# Designing a nanobody against archaeal ribonuclease P protein component 1

The target is ribonuclease P protein component 1 from Archaea: MSDRKITPLNIAQHELIGLEVEVIESSHPNLIGVKGKVIDETKNLLILELKNGRRVKVPKSICVFRFFISEKHRIVVKGEEIAKSPDERLKKCVKRW

The starting nanobody, numbered sequentially along the chain: QVQLVESGGGSVQPGGSLRLSCVVSGYTEDIYFVGWFRQVPGKGLEWVSGINLDTGYTYYADSVKGRFTISQDNAKNTVYLQMNSLKPEDTAMYYCAARDYDDEDGVEYVYWGKGTQVTVSS

In silico complex, binder last:
């Protein structure tokens, strides 16, 4: 089952594996326009599977990403906002006082 | 073999327009992204614009946004760069280049044209 609605405000606390993503900005021109499905993630990288099945390691911090949430919804995220390990990024349970 | 051939360069006055063409020929079914680069003598290559042939999304360097438009004509295997409001600083050799899903990394510009000269001067 899909989670709650993914928004620009909460995408950094959402599981990214399985989402289609496109690099829309990067300081490395070769990364601009790379599109694929997120199949793995580290603190500093998204691992994308391209249309032909090849895997590309994409540094988060130098890129801006367009995530395809559904047929109608795209969310643009600066890669530095998601440059955390998956464990740290997804564990956003903050104790309330 | 994949070949890229640029054309449409030339000399214009500031404020003028040119349209560059990049014809992609050969075994092209895995070509997914075409970009334009430019080079002023004595300087490195500068990425200018690109288009993802699968999605149709277009991309531009900040220096050309609003003035340049990249497009494709799939029937002719051709990518165009429409350059409007040209400035002297746009003077450069312009190269088209392509990325292929079937190369080892999938992100390298592995095919390059020989370039077409654009000169903007009064």
């Amino acid at each position: 089952m899909s989670d709650r609605k993914i928004t620009p405000l909460n995408i950094a606390q959402h599981e990214l594996i399985g989402l289609e993503v496109e690099v829309i900005e990067s300081s490395h021109p070769n990364l601009i326009g790379v599109k694929g499905k997120v199949i793995d993630e580290t603190k500093n990288l998204l691992i994308l599977e391209l249309k032909n099945g090849r895997r590309v390691k994409v540094p988060k911090s130098i890129c801006v990403f367009r995530f395809f949430i559904s047929e109608k919804h795209r969310i643009v995220v600066k890669g530095e906002e998601i440059a955390k390990s998956p464990d740290e990024r997804l564990k956003k349970c903050v104790k309330r006082w | 073999q994949v070949q890229l051939v640029e054309s449409g360069g030339g000399s214009v006055q500031p404020g003028g327009s040119l349209r560059l063409s990049c014809v992609v020929s050969g075994y092209t079914e895995d070509i997914y992204f075409v970009g334009w680069f430019r080079q002023v003598p004595g300087k490195g290559l500068e990425w200018v614009s690109g288009i993802n042939l699968d999605t149709g999304y277009t991309y531009y360097a900040d220096s050309v946004k609003g003035r340049f438009t990249i497009s494709q004509d799939n029937a002719k295997n051709t990518v165009y760069l429409q350059m409007n409001s040209l400035k002297p600083e746009d003077t450069a050799m312009y190269y088209c280049a392509a990325r292929d899903y079937d190369d080892e990394d999938g992100v390298e510009y592995v095919y390059w044209g020989k370039g077409t000269q654009v000169t903007v001067s009064s």

All structures and binding outcomes here are computer predictions, not measurements.

## Trial 1

F33V/E104P is predicted to impair binding relative to the starting nanobody. Originally, F33 in CDR1 rests against target I32 and G33, while E104 in CDR3 makes a backbone hydrogen bond with target R54. The variant cannot be placed reliably, so neither replacement can be singled out.

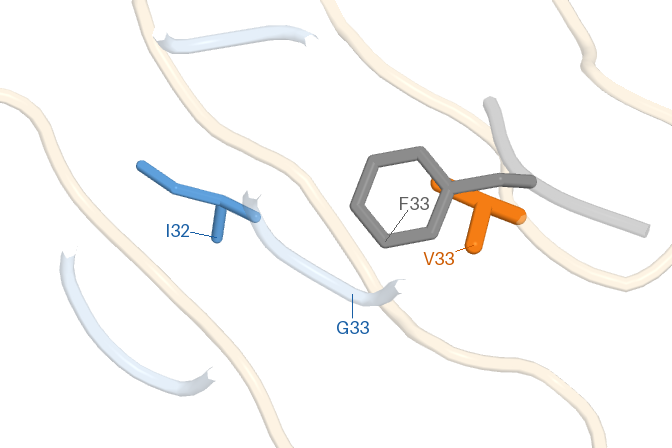
F33V beside target I32 and G33, with the old side chain gray, the new one orange and target residues blue. The close-ups each come from a single predicted structure, whose polar contacts are dashed; a bond that most other predictions lack is treated as absent in the text.

## Trial 2

With D54R/Y57P in CDR2, predicted binding is reduced. Binder D54 forms a salt bridge with target K51, and Y57 lies against target E22, R66 and F68. The new pose is uncertain, but arginine could repel the lysine, and proline gives up the aromatic surface while constraining the backbone.

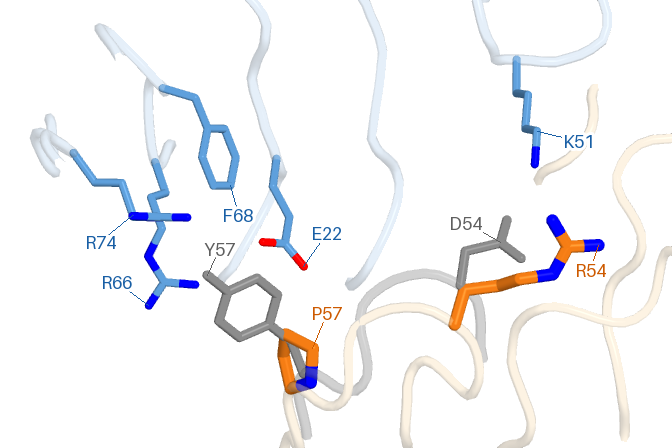
Y57P and D54R with target E22, K51, R66, F68 and R74.

## Trial 3

T55D/D102N/E104P is predicted to improve binding and becomes the current lead. In CDR2, D55 turns threonine's simple contact with target K35 into a salt bridge, though it sits near the like-charged target E22. Binder positions 102 and 104 lose their backbone hydrogen bonds to target R54. Binder Y57 trades packing on target E22 for a hydrogen bond to R74, and binder N52 loses its bond to target G33. The salt bridge is a plausible source of the gain, but is not tested alone.

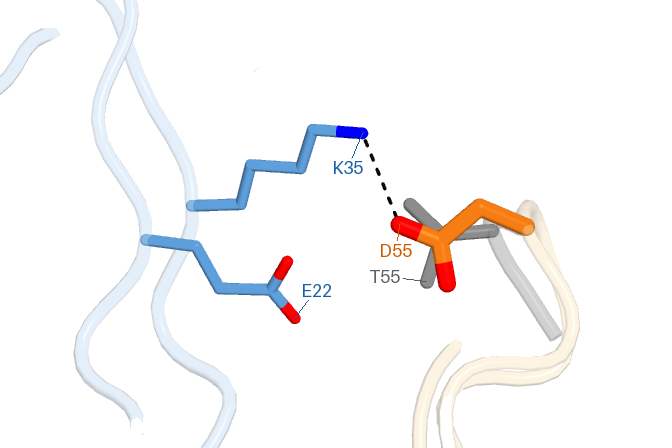
T55D beside target E22 and K35.

## Trial 4

Predicted binding is reduced by Y101F/D105G in CDR3. Phenylalanine keeps tyrosine's contact with target K51 and backbone hydrogen bond to target N52, but no longer packs against the latter. Glycine gives up a marginal contact with target V56. Although binder P104 gains a backbone bond to target R54, the missing hydroxyl or a more flexible loop may cost more.

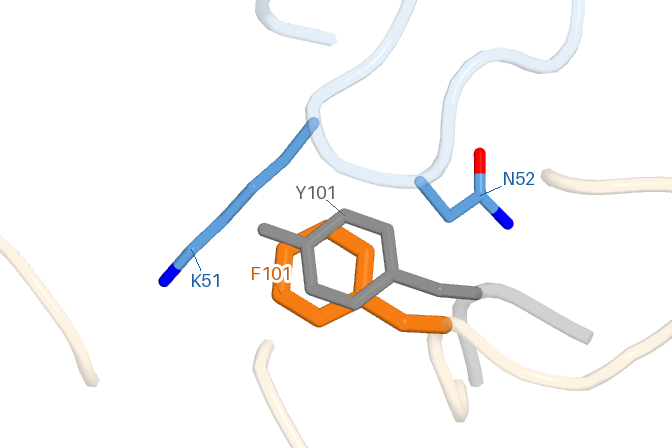
Y101F beside target K51 and N52.

## Trial 5

Y101S/V107L is predicted to impair binding. In the current lead, Y101 lies against target K51 and N52, and V107, also in CDR3, against target N30, V34 and V56. No dependable pose emerges; serine may leave a gap where the ring was, and leucine may crowd the valines.

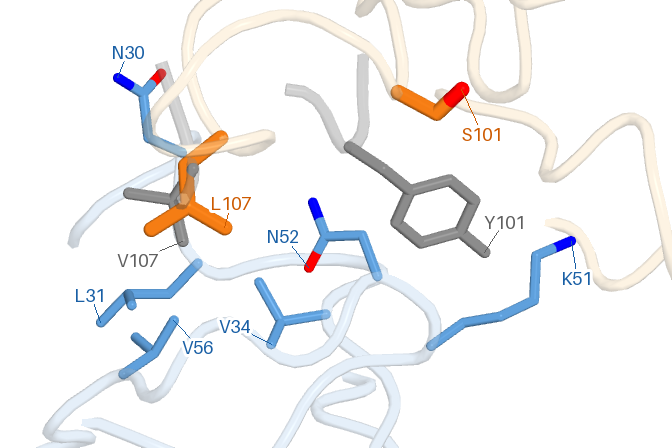
V107L and Y101S with target N30, V34, K51, N52 and V56.

## Trial 6

For N52S/R99L, predicted binding is reduced. Binder N52 in CDR2 only grazes target E22 and G33, whereas R99 in CDR3 hydrogen-bonds to the backbone of target N30 and I32. Leucine's side chain cannot donate such bonds, making it the likelier cause, although the variant's placement is unresolved.

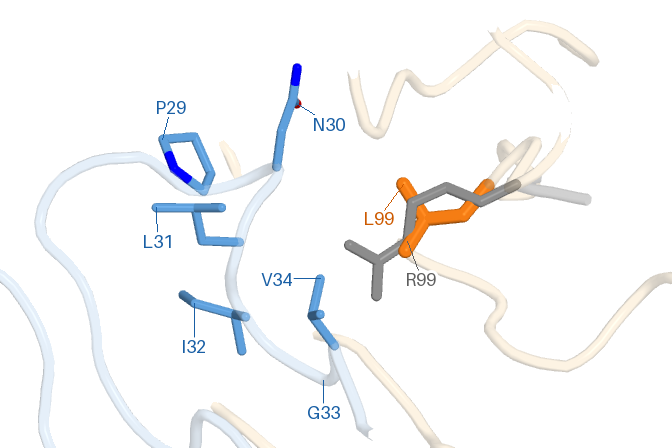
R99L beside the target stretch from P29 to V34.

## Trial 7

D54S/R99K/V107A leaves predicted binding essentially unchanged, and the current lead stays. Lysine preserves arginine's hydrogen bonds to the backbone of target N30 and I32. Serine drops the salt bridge to target K51, alanine only brushes target N30, V34 and V56, and binder Y59 loses its packing on target G33. Either these contacts matter little, or a benefit from lysine offsets their loss.

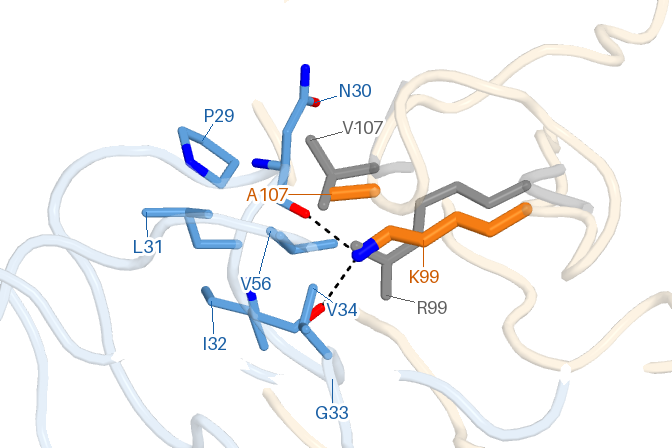
R99K and V107A with target P29 through V34, and V56.

## Trial 8

Y59L/G106R is predicted to impair binding severely. Y59 in CDR2 hydrogen-bonds to target E22 and spreads over E22, I24, I32 and G33, a combination leucine cannot reproduce. G106 in CDR3 sits at the edge of target L50 and V56, where arginine may be too bulky. Without a reliable pose, both explanations remain tentative.

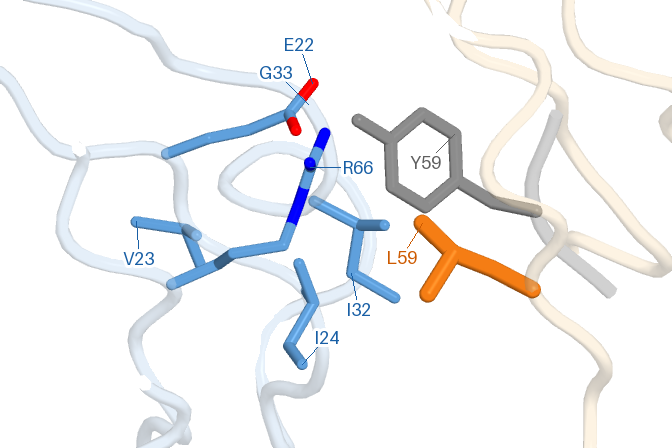
Y59L with target E22, I24, I32, G33 and R66.

## Trial 9

Predicted binding is improved by R99K/D105S, which becomes the current lead. K99 again donates to the backbone of target N30 and I32. S105 skims target R54 and V56, much as aspartate skimmed V56, and binder V107 loses its packing on target N30. These contacts do not explain the gain.

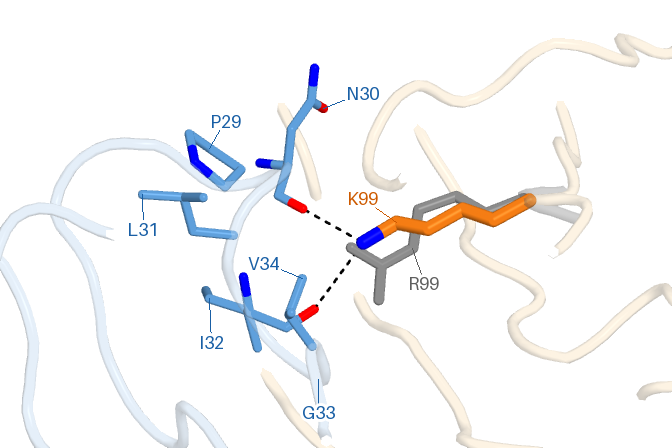
R99K beside the target stretch from P29 to V34.

## Trial 10

With Y101E/Y109L, predicted binding is greatly reduced, and the model finds no convincing pose. Both CDR3 rings are removed: Y101 from against target K51 and N52, and Y109 from against target N30. Glutamate might be expected to pair with the lysine, but the result suggests that charge does not make up for the lost aromatic surfaces.

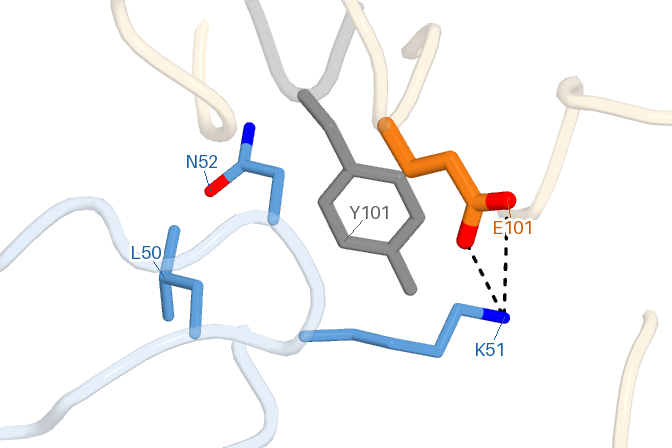
Y101E with target L50, K51 and N52.

## Trial 11

D54R/D55S/V107L is predicted to impair binding sharply. It removes the acids that pair with target K51 and K35 and enlarges the side chain resting on target V34 and V56. The pose is undetermined, but a more positive CDR2 probably suits those lysines poorly. D54R and V107L have each appeared in an earlier setback, though never alone.

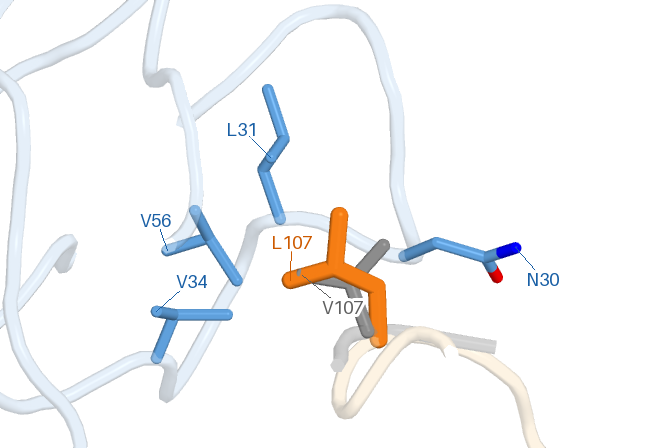
V107L with target N30, L31, V34 and V56.

## Trial 12

F33V/E108D is predicted to improve binding substantially and becomes the current lead. V33 keeps phenylalanine's contact with target G33 but loses I32, while D108 in CDR3 retains glutamate's hydrogen bond to target N30. In CDR2, N52 regains its bond to the backbone of target G33, D55 adds a salt bridge to target R66, and Y57 moves from target F68 to I24.

The smaller side chains may let CDR2 settle more favorably. F33V was also part of the setback in trial 1, so its effect may depend on the surrounding sequence, or E108D may supply the gain.

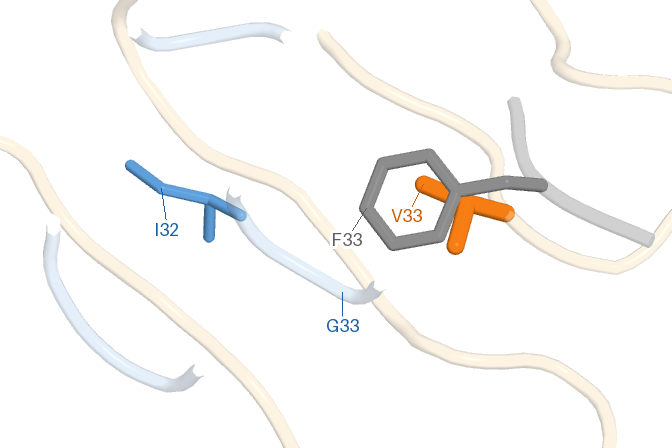
F33V beside target I32 and G33.

## Trial 13

Predicted binding is greatly reduced for Y59L/Y109N, whose placement is unreliable. Y59's hydrogen bond to target E22 and ring contacts around I24 and I32 cannot be kept intact, and asparagine replaces the ring lying on target N30. Both variants carrying Y59L fare badly, which suggests that this tyrosine matters, though each includes another replacement.

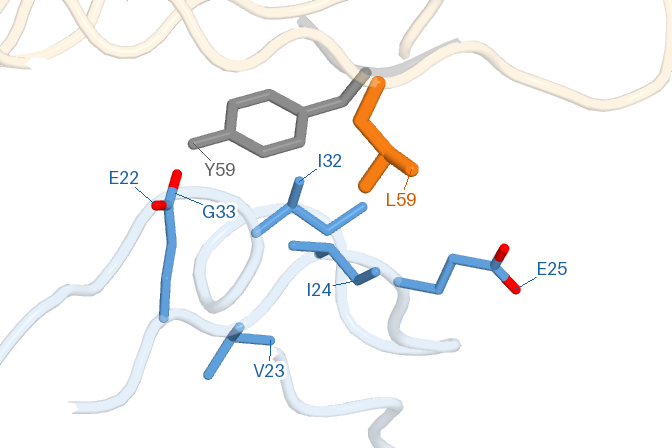
Y59L, laid onto the earlier design's pose, with target E22, I24, I32 and G33.

## Trial 14

D55Q/K99R/G106P is predicted to impair binding markedly, leaving no trustworthy pose. Neutral glutamine cannot maintain D55's salt bridges to target K35 and R66, and proline may distort CDR3 where glycine skirts target L50, R54 and V56. Arginine at 99 bonded to target N30 and I32 in earlier designs, as lysine does, so it seems the least likely cause.

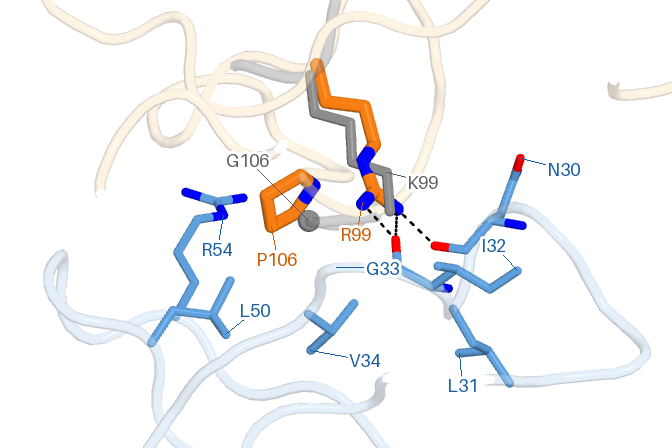
K99R and G106P with target N30, I32, L50 and R54.

## Trial 15

With Y101F/S105K, predicted binding is strongly reduced. F101 keeps the contact with target K51 and backbone bond to target N52, but loses packing on L50 and N52, echoing trial 4. K105 is as peripheral as serine was, yet may be disfavored near the positive target R54. Binder N52 also switches its hydrogen bond from target G33 to E22, and V107 leaves target N30.

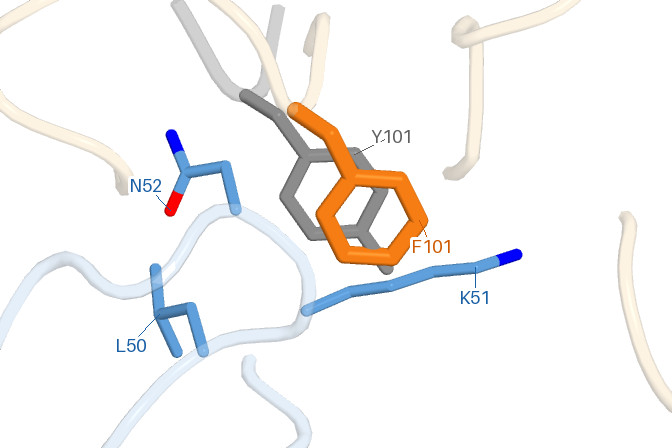
Y101F with target L50, K51 and N52.

## Trial 16

Y57D/P104E is predicted to impair binding considerably. Tyrosine covers target I24 and R66; aspartate forms a salt bridge with R66 but abandons I24 and presses against the like-charged target E22. Binder D55 loses its own bridge to R66, and V107 its contact with target N30. E104 keeps proline's backbone bond to target R54. Added links from binder D54 to target K51 and binder N102 to target N52 do not compensate, suggesting that position 57 is better served by a ring than by another acid.

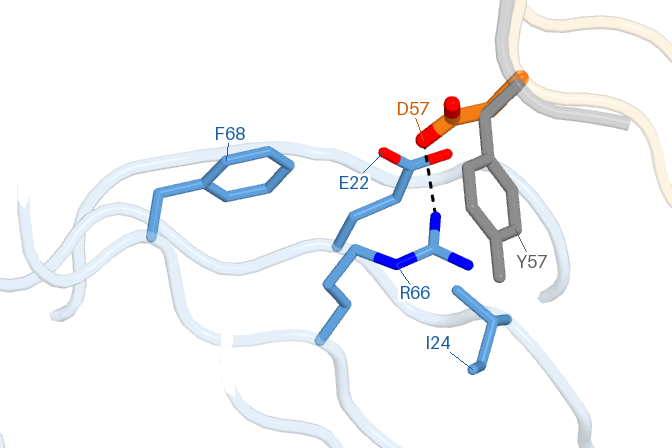
Y57D with target E22, I24, R66 and F68.

## Trial 17

Predicted binding is reduced by D54N/D103G. Position 54 barely reaches target K51 with either side chain, and G103 in CDR3 preserves the backbone hydrogen bond to target R54. Binder V107 slips off target N30, but the contacts explain little. Lost negative charge or greater loop flexibility could be responsible.

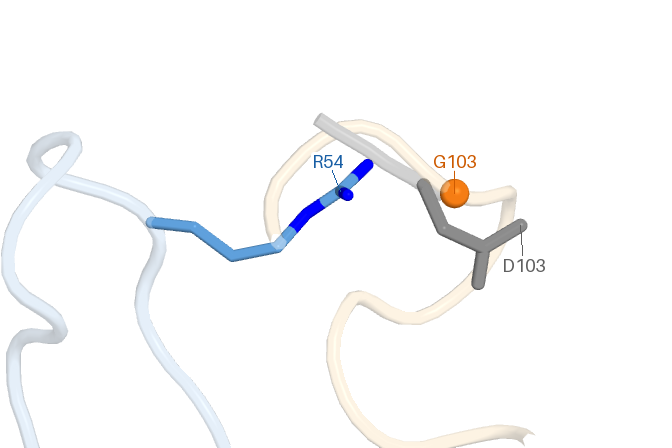
D103G beside target R54.

## What this target wants from a binder

The best design comes from trial 12 and carries F33V/T55D/R99K/D102N/E104P/D105S/E108D. Its predicted binding is greatly improved over the start, with a confidently modelled interface.

Its sequence is: QVQLVESGGGSVQPGGSLRLSCVVSGYTEDIYVVGWFRQVPGKGLEWVSGINLDDGYTYYADSVKGRFTISQDNAKNTVYLQMNSLKPEDTAMYYCAAKDYNDPSGVDYVYWGKGTQVTVSS

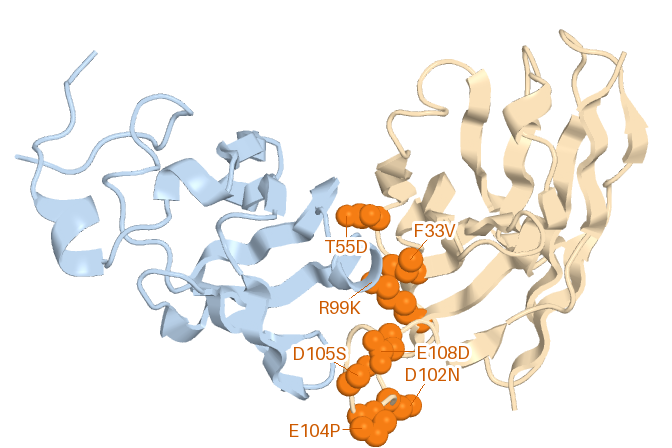
The final complex, with the target pale blue, the binder pale orange and side chains that differ from the start as orange spheres.

The predictions favor aromatic cover over the target's hydrophobic surface: binder W47 on P29 and I32, Y57 on I24 and R66, and Y59 across I24, I32 and G33, with a hydrogen bond to E22. Around this patch, they favor an acid at binder 55 facing target K35 and R66, and N52 bonding to the target's G33 backbone. Compact V33 fits alongside, at least with D108, and framework K65 pairs with target E25.

In CDR3, they favor a basic donor at 99, lysine in the best design, for the backbone of target N30 and I32. Tyrosine suits 101, against target L50, K51 and N52, and a modest hydrophobic side chain suits 107, against target V34 and V56. Binder D108 and Y109 engage target N30, while positions 103 and 104 hold target R54 through backbone bonds.

The predictions disfavor replacing the interface tyrosines, neutralizing D55, adding positive charge at 54 or 105, enlarging V107 and replacing G106. Because every trial combines replacements, these preferences are inferences about individual positions.